Side-chain replacements in an antibody against an MSS4 homolog

The target is a homolog of the guanine nucleotide exchange factor MSS4, from Gamasina: MSTEIVRDGKNKFQIQCPHCSSRILCEQTGAYLKQEMQVPKPDCVEETFETLEEFWKVESLMTFENIGMTKPSPSGVRYLTCCDCERGPLGIFDSPNDTAFVAIARVKNEPDSK

The starting binder is an antibody Fv: VH: EVQLQQSGPELVKPGASVKISCKTSGYTYSNPHMYWVKQSLGKSLEWIGGNYGPGIEPTYKQFFKGKATLTVDKSSSTAYMELRSLTSEDSAVYYCARRPGKNGMFMGFWGQGTSVTVSS VL: DIVMTQSQKFMSTSVGDRVSVTCKSSQNVGHKLAWYQQKPGQSPKALIYSISNRASGVPDHFTGSGSGTDFTLTISNVQSADLAEYFCQQYSPFLSTFGGGTKLEIK

Co-folded model of the target and the binder:
Amino acid sequence: MSTEIVRDGKNKFQIQCPHCSSRILCEQTGAYLKQEMQVPKPDCVEETFETLEEFWKVESLMTFENIGMTKPSPSGVRYLTCCDCERGPLGIFDSPNDTAFVAIARVKNEPDSK
Amino acid sequence: EVQLQQSGPELVKPGASVKISCKTSGYTYSNPHMYWVKQSLGKSLEWIGGNYGPGIEPTYKQFFKGKATLTVDKSSSTAYMELRSLTSEDSAVYYCARRPGKNGMFMGFWGQGTSVTVSS
Amino acid sequence: DIVMTQSQKFMSTSVGDRVSVTCKSSQNVGHKLAWYQQKPGQSPKALIYSISNRASGVPDHFTGSGSGTDFTLTISNVQSADLAEYFCQQYSPFLSTFGGGTKLEIK
């Protein structure tokens, strides 16, 4: 799975929103990272989390084609959302290090076959 | 045809606030994205910030934090920019602008501009 | 912040000429580079996005090129209607900046 979507340690294909197909990252712009992180569950009324293990690490917000950031949650964490359809969370933002982590499980990592 | 219709010119005193409206018609993309741009007389275009929708925090150029407040009313397809504590340096034409669709944050559609004059 | 520099504030040309407007960014902006035309008394109009893609309805005598930090808007076969100020812009979800502008005069 990860070797099919990773080339030279970066995303092999552009990264798209799974809901509206808006481009989030161009190819070869996110660094593959395998690390456990707590990410909010989608479509939950109460803030609940799940552990995800694979991310595209982005160290400059200027790299994104389309991404938005929520206001801080009650816990002080900011989450990534699609600016086009407003759906997420697609990942998390580490404010101290100015670094974004796009969850591979929450985005489209390869084009549709045809 | 997409049209962005801005509120009319403002002549105001120093220290006042002004709220500029920008109503969109003919836009088939549902997202309430709006960018705001300042152009002082004889000067370049200056990006103020963008409002991307109610769940997404507005972004501002650092200089405009505390000066400008961006809001949107989705039910009326109208975006607003409030400028507070006006000085003569705030005298300019202000534009609203939107992207033409998804994928890309460039300004494909522009309002006609709103002139703000701050007179002593 | 990213600074966008248009080193020539004024350019003078003649109908039928080819002119190039340059723009330099203080850091790599990828493909997120646009060009705008502002005719006297009018709102800006998008010409080019993603370095080289013409916006809808823009004539093909406007072309964009460049990469990394160096970008060019080329106007071939200049016409009197091309009298305008031209601005480059880097765009991103969180910060956008414009160049200082280049006024094109037609002799």

The light chain meets the target's helical L61–T63 and the loop and strand running on to M69. The heavy chain lies mainly against the target's C83–E86 loop. Numbering is sequential along each chain, and binder residues are marked heavy or light. Nothing here was measured: all structures and outcomes are computed predictions.

Heavy Y29 hydrogen-bonds to target D84, and heavy I56 packs against G68, C83 and E86. Do Y29S and I56T make the binder less effective? Yes, far less effective in the prediction. Serine only grazes D84, and threonine shifts to M69. Either lost grip could be responsible.

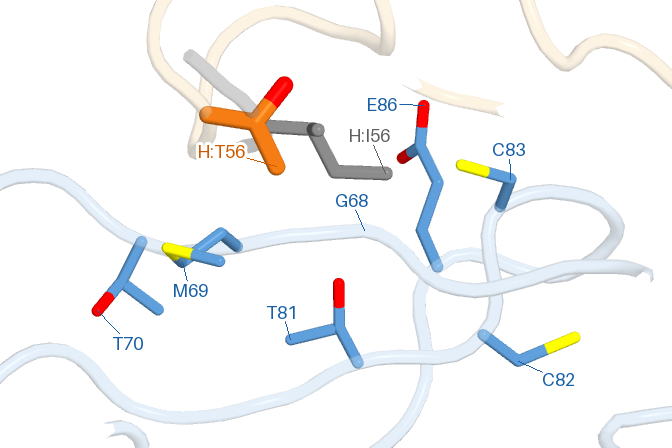
Heavy I56T near target G68, M69, C83 and E86, with the old side chain gray, the new one orange and the target blue. In every panel, a dashed line is a polar contact in that particular model; some don't hold up in repeat predictions, and the text doesn't count them.

Heavy R99 forms a salt bridge with target D84, and light S92 rests against M62. Do R99Q and S92R weaken predicted binding? Yes, greatly. No reliable binding arrangement emerges, so contacts cannot explain the result. Glutamine gives up a charge and arginine adds bulk, and either might matter.

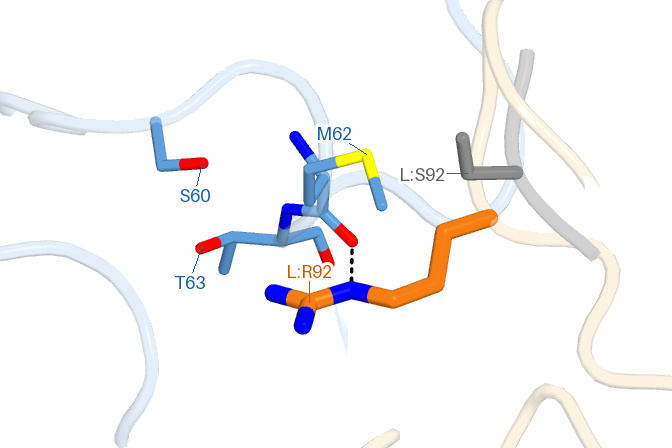
Light S92R beside target S60, M62 and T63.

Heavy K102 hydrogen-bonds to the backbone of target C20. With K102Y, is predicted binding increased, decreased or unchanged? Decreased, by a large margin. The complex again cannot be modelled with confidence. Perhaps a rigid ring fits poorly where a flexible chain lay.

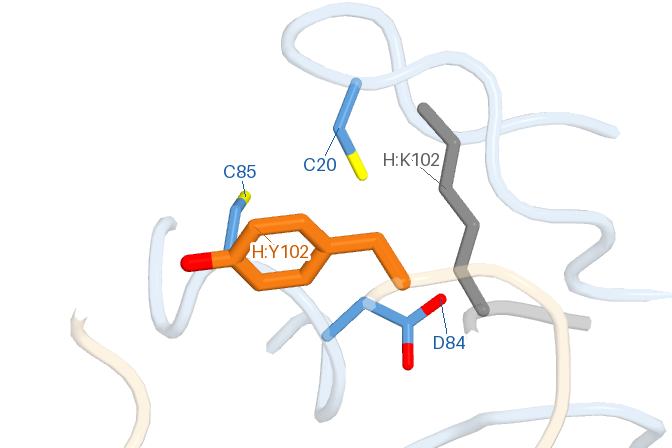
Heavy K102Y near target C20, D84 and C85.

Light F94 lies across target L61, I67, G68 and M69. If the binder carried F94L, would predicted binding get stronger? No, it would weaken. Leucine keeps only L61, and light H31 loses its hydrogen bond to E65. The broad ring seems necessary to span this nonpolar patch.

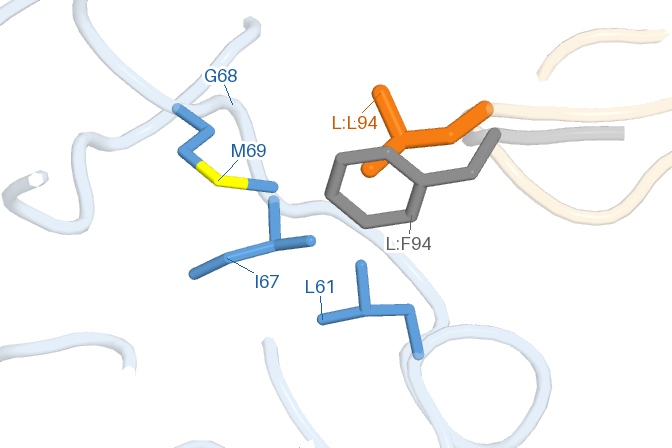
Light F94L with target L61, I67, G68 and M69.

Light G30 has no steady contact, while light K32 hydrogen-bonds to the backbone of target M62 and T63 and pairs with E65. Do G30L and K32M make the binder less effective? No, it is predicted to be more effective, and this becomes the best design so far. Leucine packs against T29 and T63, and methionine against T63 and E65. Together, their packing may outweigh polar bonds that must compete with water.

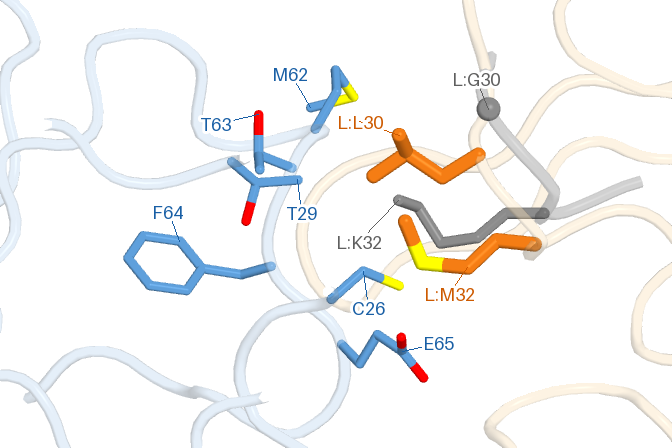
Light G30L and K32M near target T29, M62, T63 and E65.

Heavy E57 shares a backbone hydrogen bond with target M69, touches K71 and forms a salt bridge with R78. Light F94 now also covers F64. Do E57I and F94Y weaken predicted binding? Yes, sharply. Isoleucine keeps the backbone bond but loses R78. Tyrosine hydrogen-bonds to the I67 backbone but leaves F64, G68 and M69. Its hydroxyl may displace the ring, though the replacements are not separated.

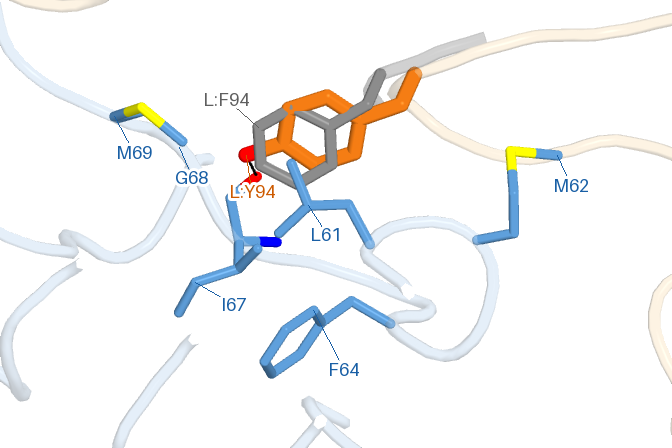
Light F94Y among target L61, F64, I67, G68 and M69.

Light P93 sits against target F64, E65 and I67. Does P93F increase predicted binding, decrease it or leave it unchanged? It decreases it. Phenylalanine gains a backbone hydrogen bond with F64 and reaches G68 and C83, but light F94 loses G68. Proline may hold this loop in a shape that suits its neighbor.

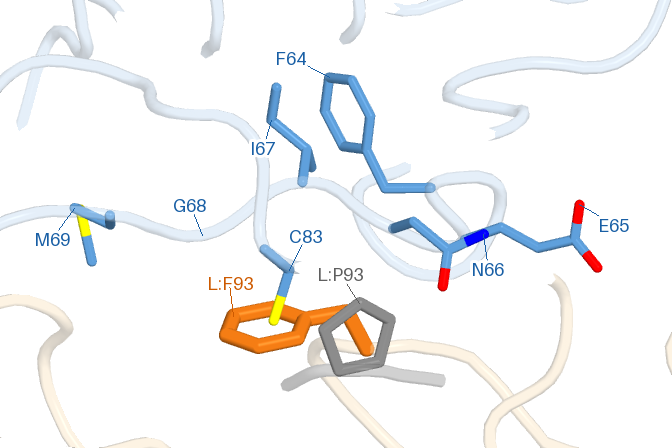
Light P93F near target F64, I67, G68 and C83.

Heavy K102 now touches target D84 as well as C20, and light F94 covers its patch from L61 to M69. Would K102Y with F94Y strengthen predicted binding? No, it would be much weaker. Heavy Y102 touches C20 and D84 without the hydrogen bond, and light Y94 again trades packing for a bond to I67. K102Y was damaging alone, so the share due to F94Y is uncertain.

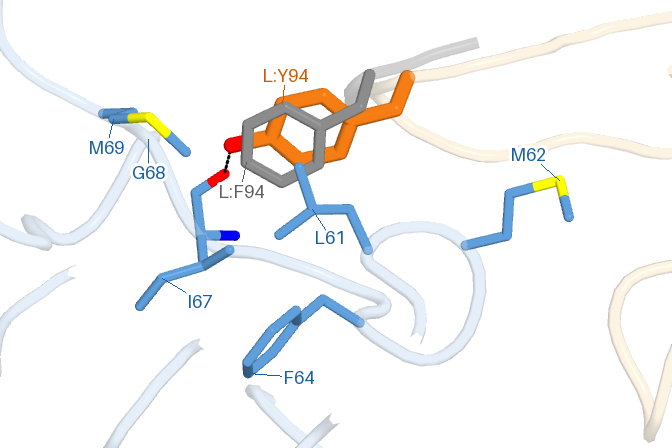
Light F94Y beside target L61, F64, I67 and M69.

Light L30 packs against target T29 and T63, and light L95 against M62. Do L30T and L95V make the binder less effective? No, it is predicted to be about equally effective, and neither is kept. Threonine only brushes C26 and T29, while valine retains M62. Leucine's packing at light 30 may be dispensable, or offset by contacts gained elsewhere.

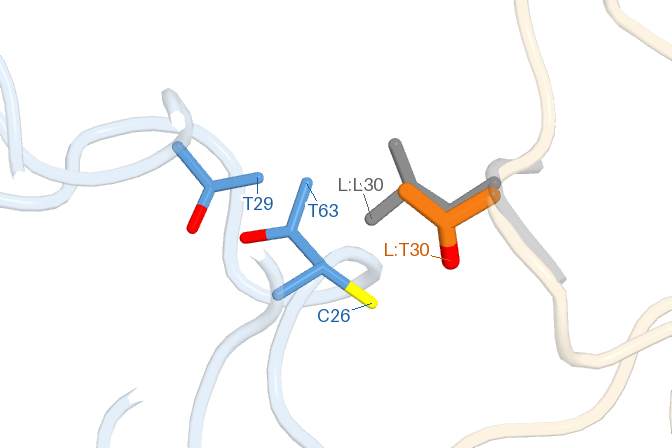
Light L30T near target C26, T29 and T63.

Heavy I56 now rests on target G68, T81 and C83, and light L30 on T29 and T63. Do I56V and L30K weaken predicted binding? Yes, severely. Valine keeps only G68, and lysine scarcely reaches T29. Since light 30 tolerated threonine, the shorter heavy 56 is a suspect, although the new charge could also hurt.

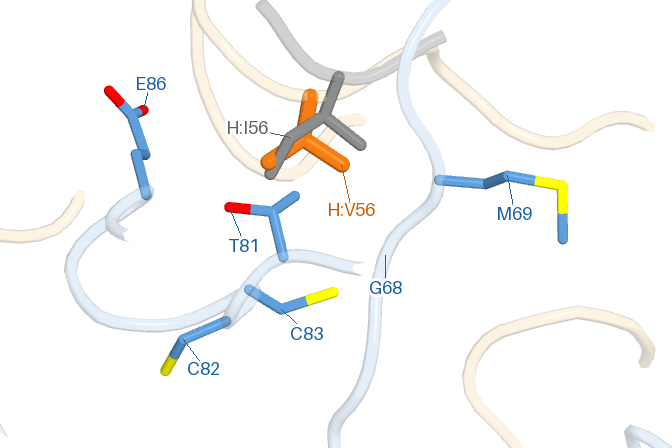
Heavy I56V with target G68, T81 and C83.

Heavy K102 still contacts target D84 and the C20 backbone. With K102T, is predicted binding increased, decreased or unchanged? Essentially unchanged, so lysine stays. Threonine only skims S22 and D84. The C20 bond thus seems optional, suggesting that tyrosine's trouble was its bulk.

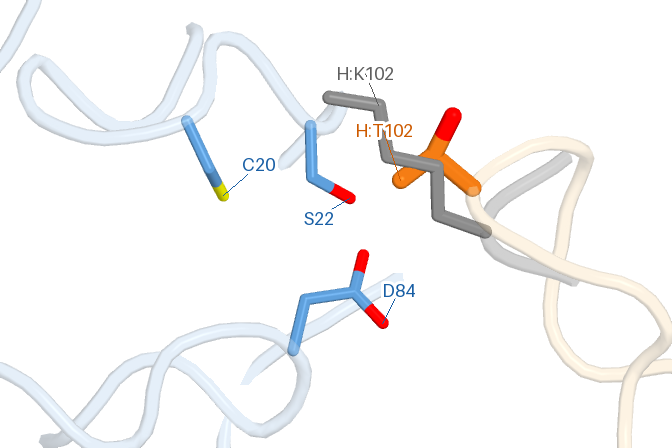
Heavy K102T near target C20, S22 and D84.

Heavy G55 grazes target T70, and heavy R99 now hydrogen-bonds to N66 without its original salt bridge. Would G55K with R99K strengthen predicted binding? Yes, and both join the best design so far. Heavy K99 keeps N66 and restores the bridge to D84, while heavy K55 lies loosely near T70, K71 and E86. Better placed positive charge by this acidic loop probably helps, but neither replacement is tested alone.

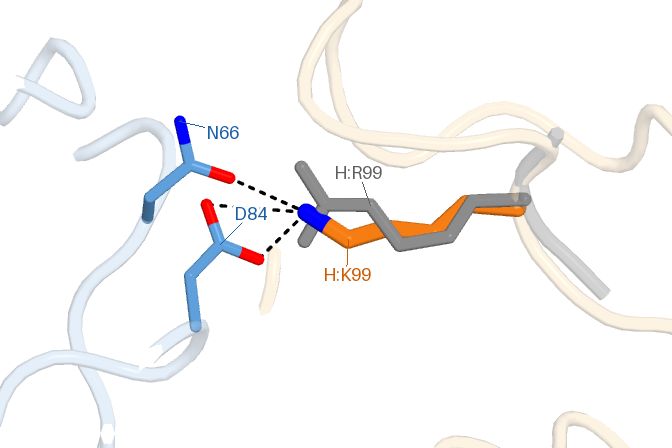
Heavy R99K with target N66 and D84.

Heavy G104 makes no lasting target contact. Does G104E make the binder less effective? No, it is predicted to be more effective, and is carried forward. Glutamate forms a salt bridge with target R23. Heavy N103 also gains a bond to the R23 backbone, and heavy K74 a bridge to E86. The new charge pair likely anchors the loop.

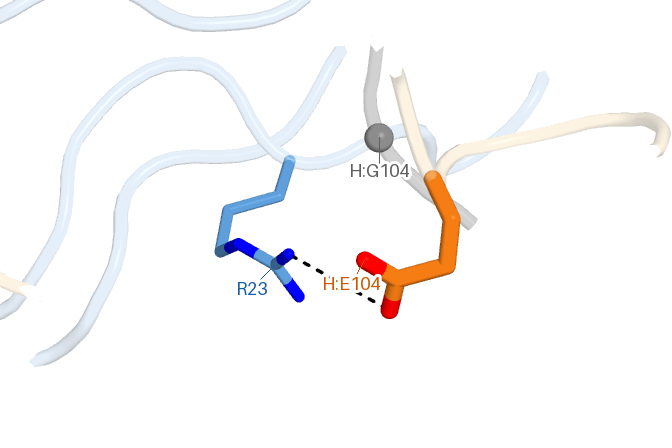
Heavy G104E beside target R23.

Light L95 packs against target M62. Does L95I weaken predicted binding? No, it looks unaffected, and leucine stays. Isoleucine makes only slight contact with M62. As with valine, a modest change in nonpolar shape appears tolerable here.

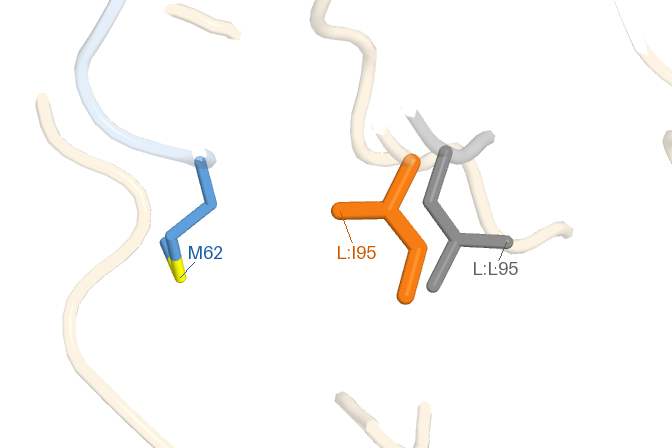
Light L95I beside target M62.

Heavy Y29 no longer has a steady contact, and heavy E57 still engages target M69, K71 and R78. With Y29A and E57L, is predicted binding increased, decreased or unchanged? About unchanged, and neither is kept. Alanine makes no steady contact either. Leucine preserves the M69 backbone bond and packs against T70 and K71. The R78 bridge therefore looks expendable, which shifts suspicion for the earlier loss toward light F94Y or isoleucine's branched shape.

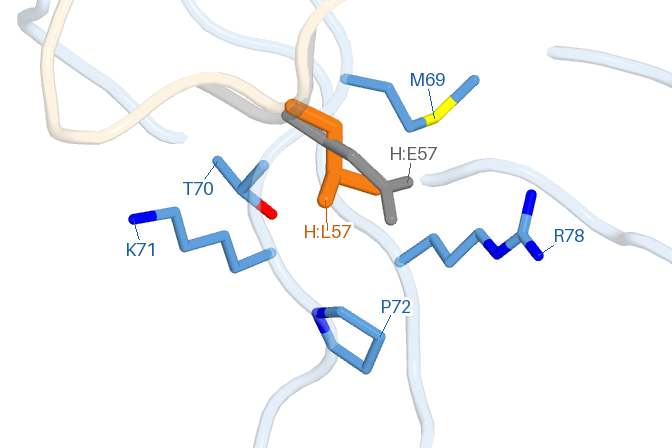
Heavy E57L near target M69, T70, K71 and R78.

Light P93 lies against target F64, E65 and I67. If the binder carried P93W, would predicted binding get stronger? No, it would be far weaker. Tryptophan bonds to the I67 backbone and reaches G68 and C83, but heavy K99 and N103 lose their hydrogen bonds to N66. As with phenylalanine, a large ring seems to disturb surrounding contacts.

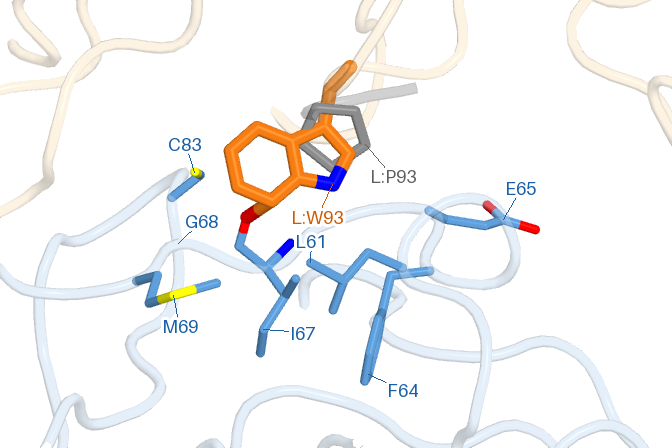
Light P93W among target F64, I67, G68 and C83.

The best design overall carries light G30L and K32M with heavy G55K, R99K and G104E, and is predicted to bind far better than the start: VH: EVQLQQSGPELVKPGASVKISCKTSGYTYSNPHMYWVKQSLGKSLEWIGGNYGPKIEPTYKQFFKGKATLTVDKSSSTAYMELRSLTSEDSAVYYCARKPGKNEMFMGFWGQGTSVTVSS VL: DIVMTQSQKFMSTSVGDRVSVTCKSSQNVLHMLAWYQQKPGQSPKALIYSISNRASGVPDHFTGSGSGTDFTLTISNVQSADLAEYFCQQYSPFLSTFGGGTKLEIK

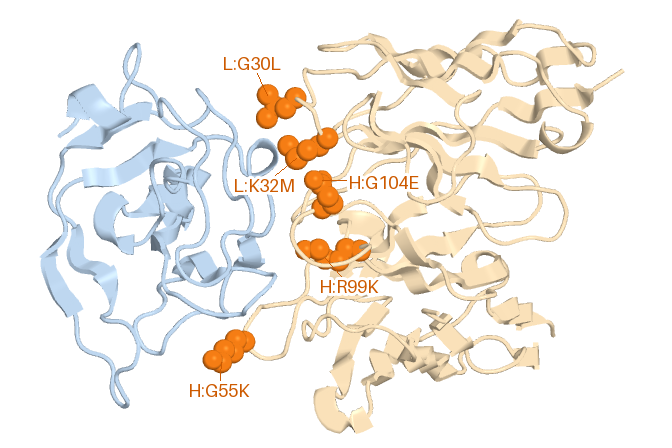
The final complex, with the target pale blue, the binder pale orange and side chains that differ from the start as orange spheres.

For this target, the predictions favor a nonpolar core: phenylalanine at light 94 across target L61, F64 and I67–M69, compact proline at light 93, and probably isoleucine at heavy 56 against G68, T81 and C83. Around it they favor glutamate at heavy 104 facing R23, lysines at heavy 99 and 55 near D84 and E86, and the pairing of light L30 and M32 beside T63 and E65. Light 95 accepts several aliphatic side chains, and heavy 57 appears to tolerate leucine with its M69 backbone bond intact. The predictions argue against large rings at light 93 or heavy 102 and against leucine at light 94. Less certainly, they disfavor tyrosine at light 94, a smaller heavy 56 and loss of the positive charge at heavy 99.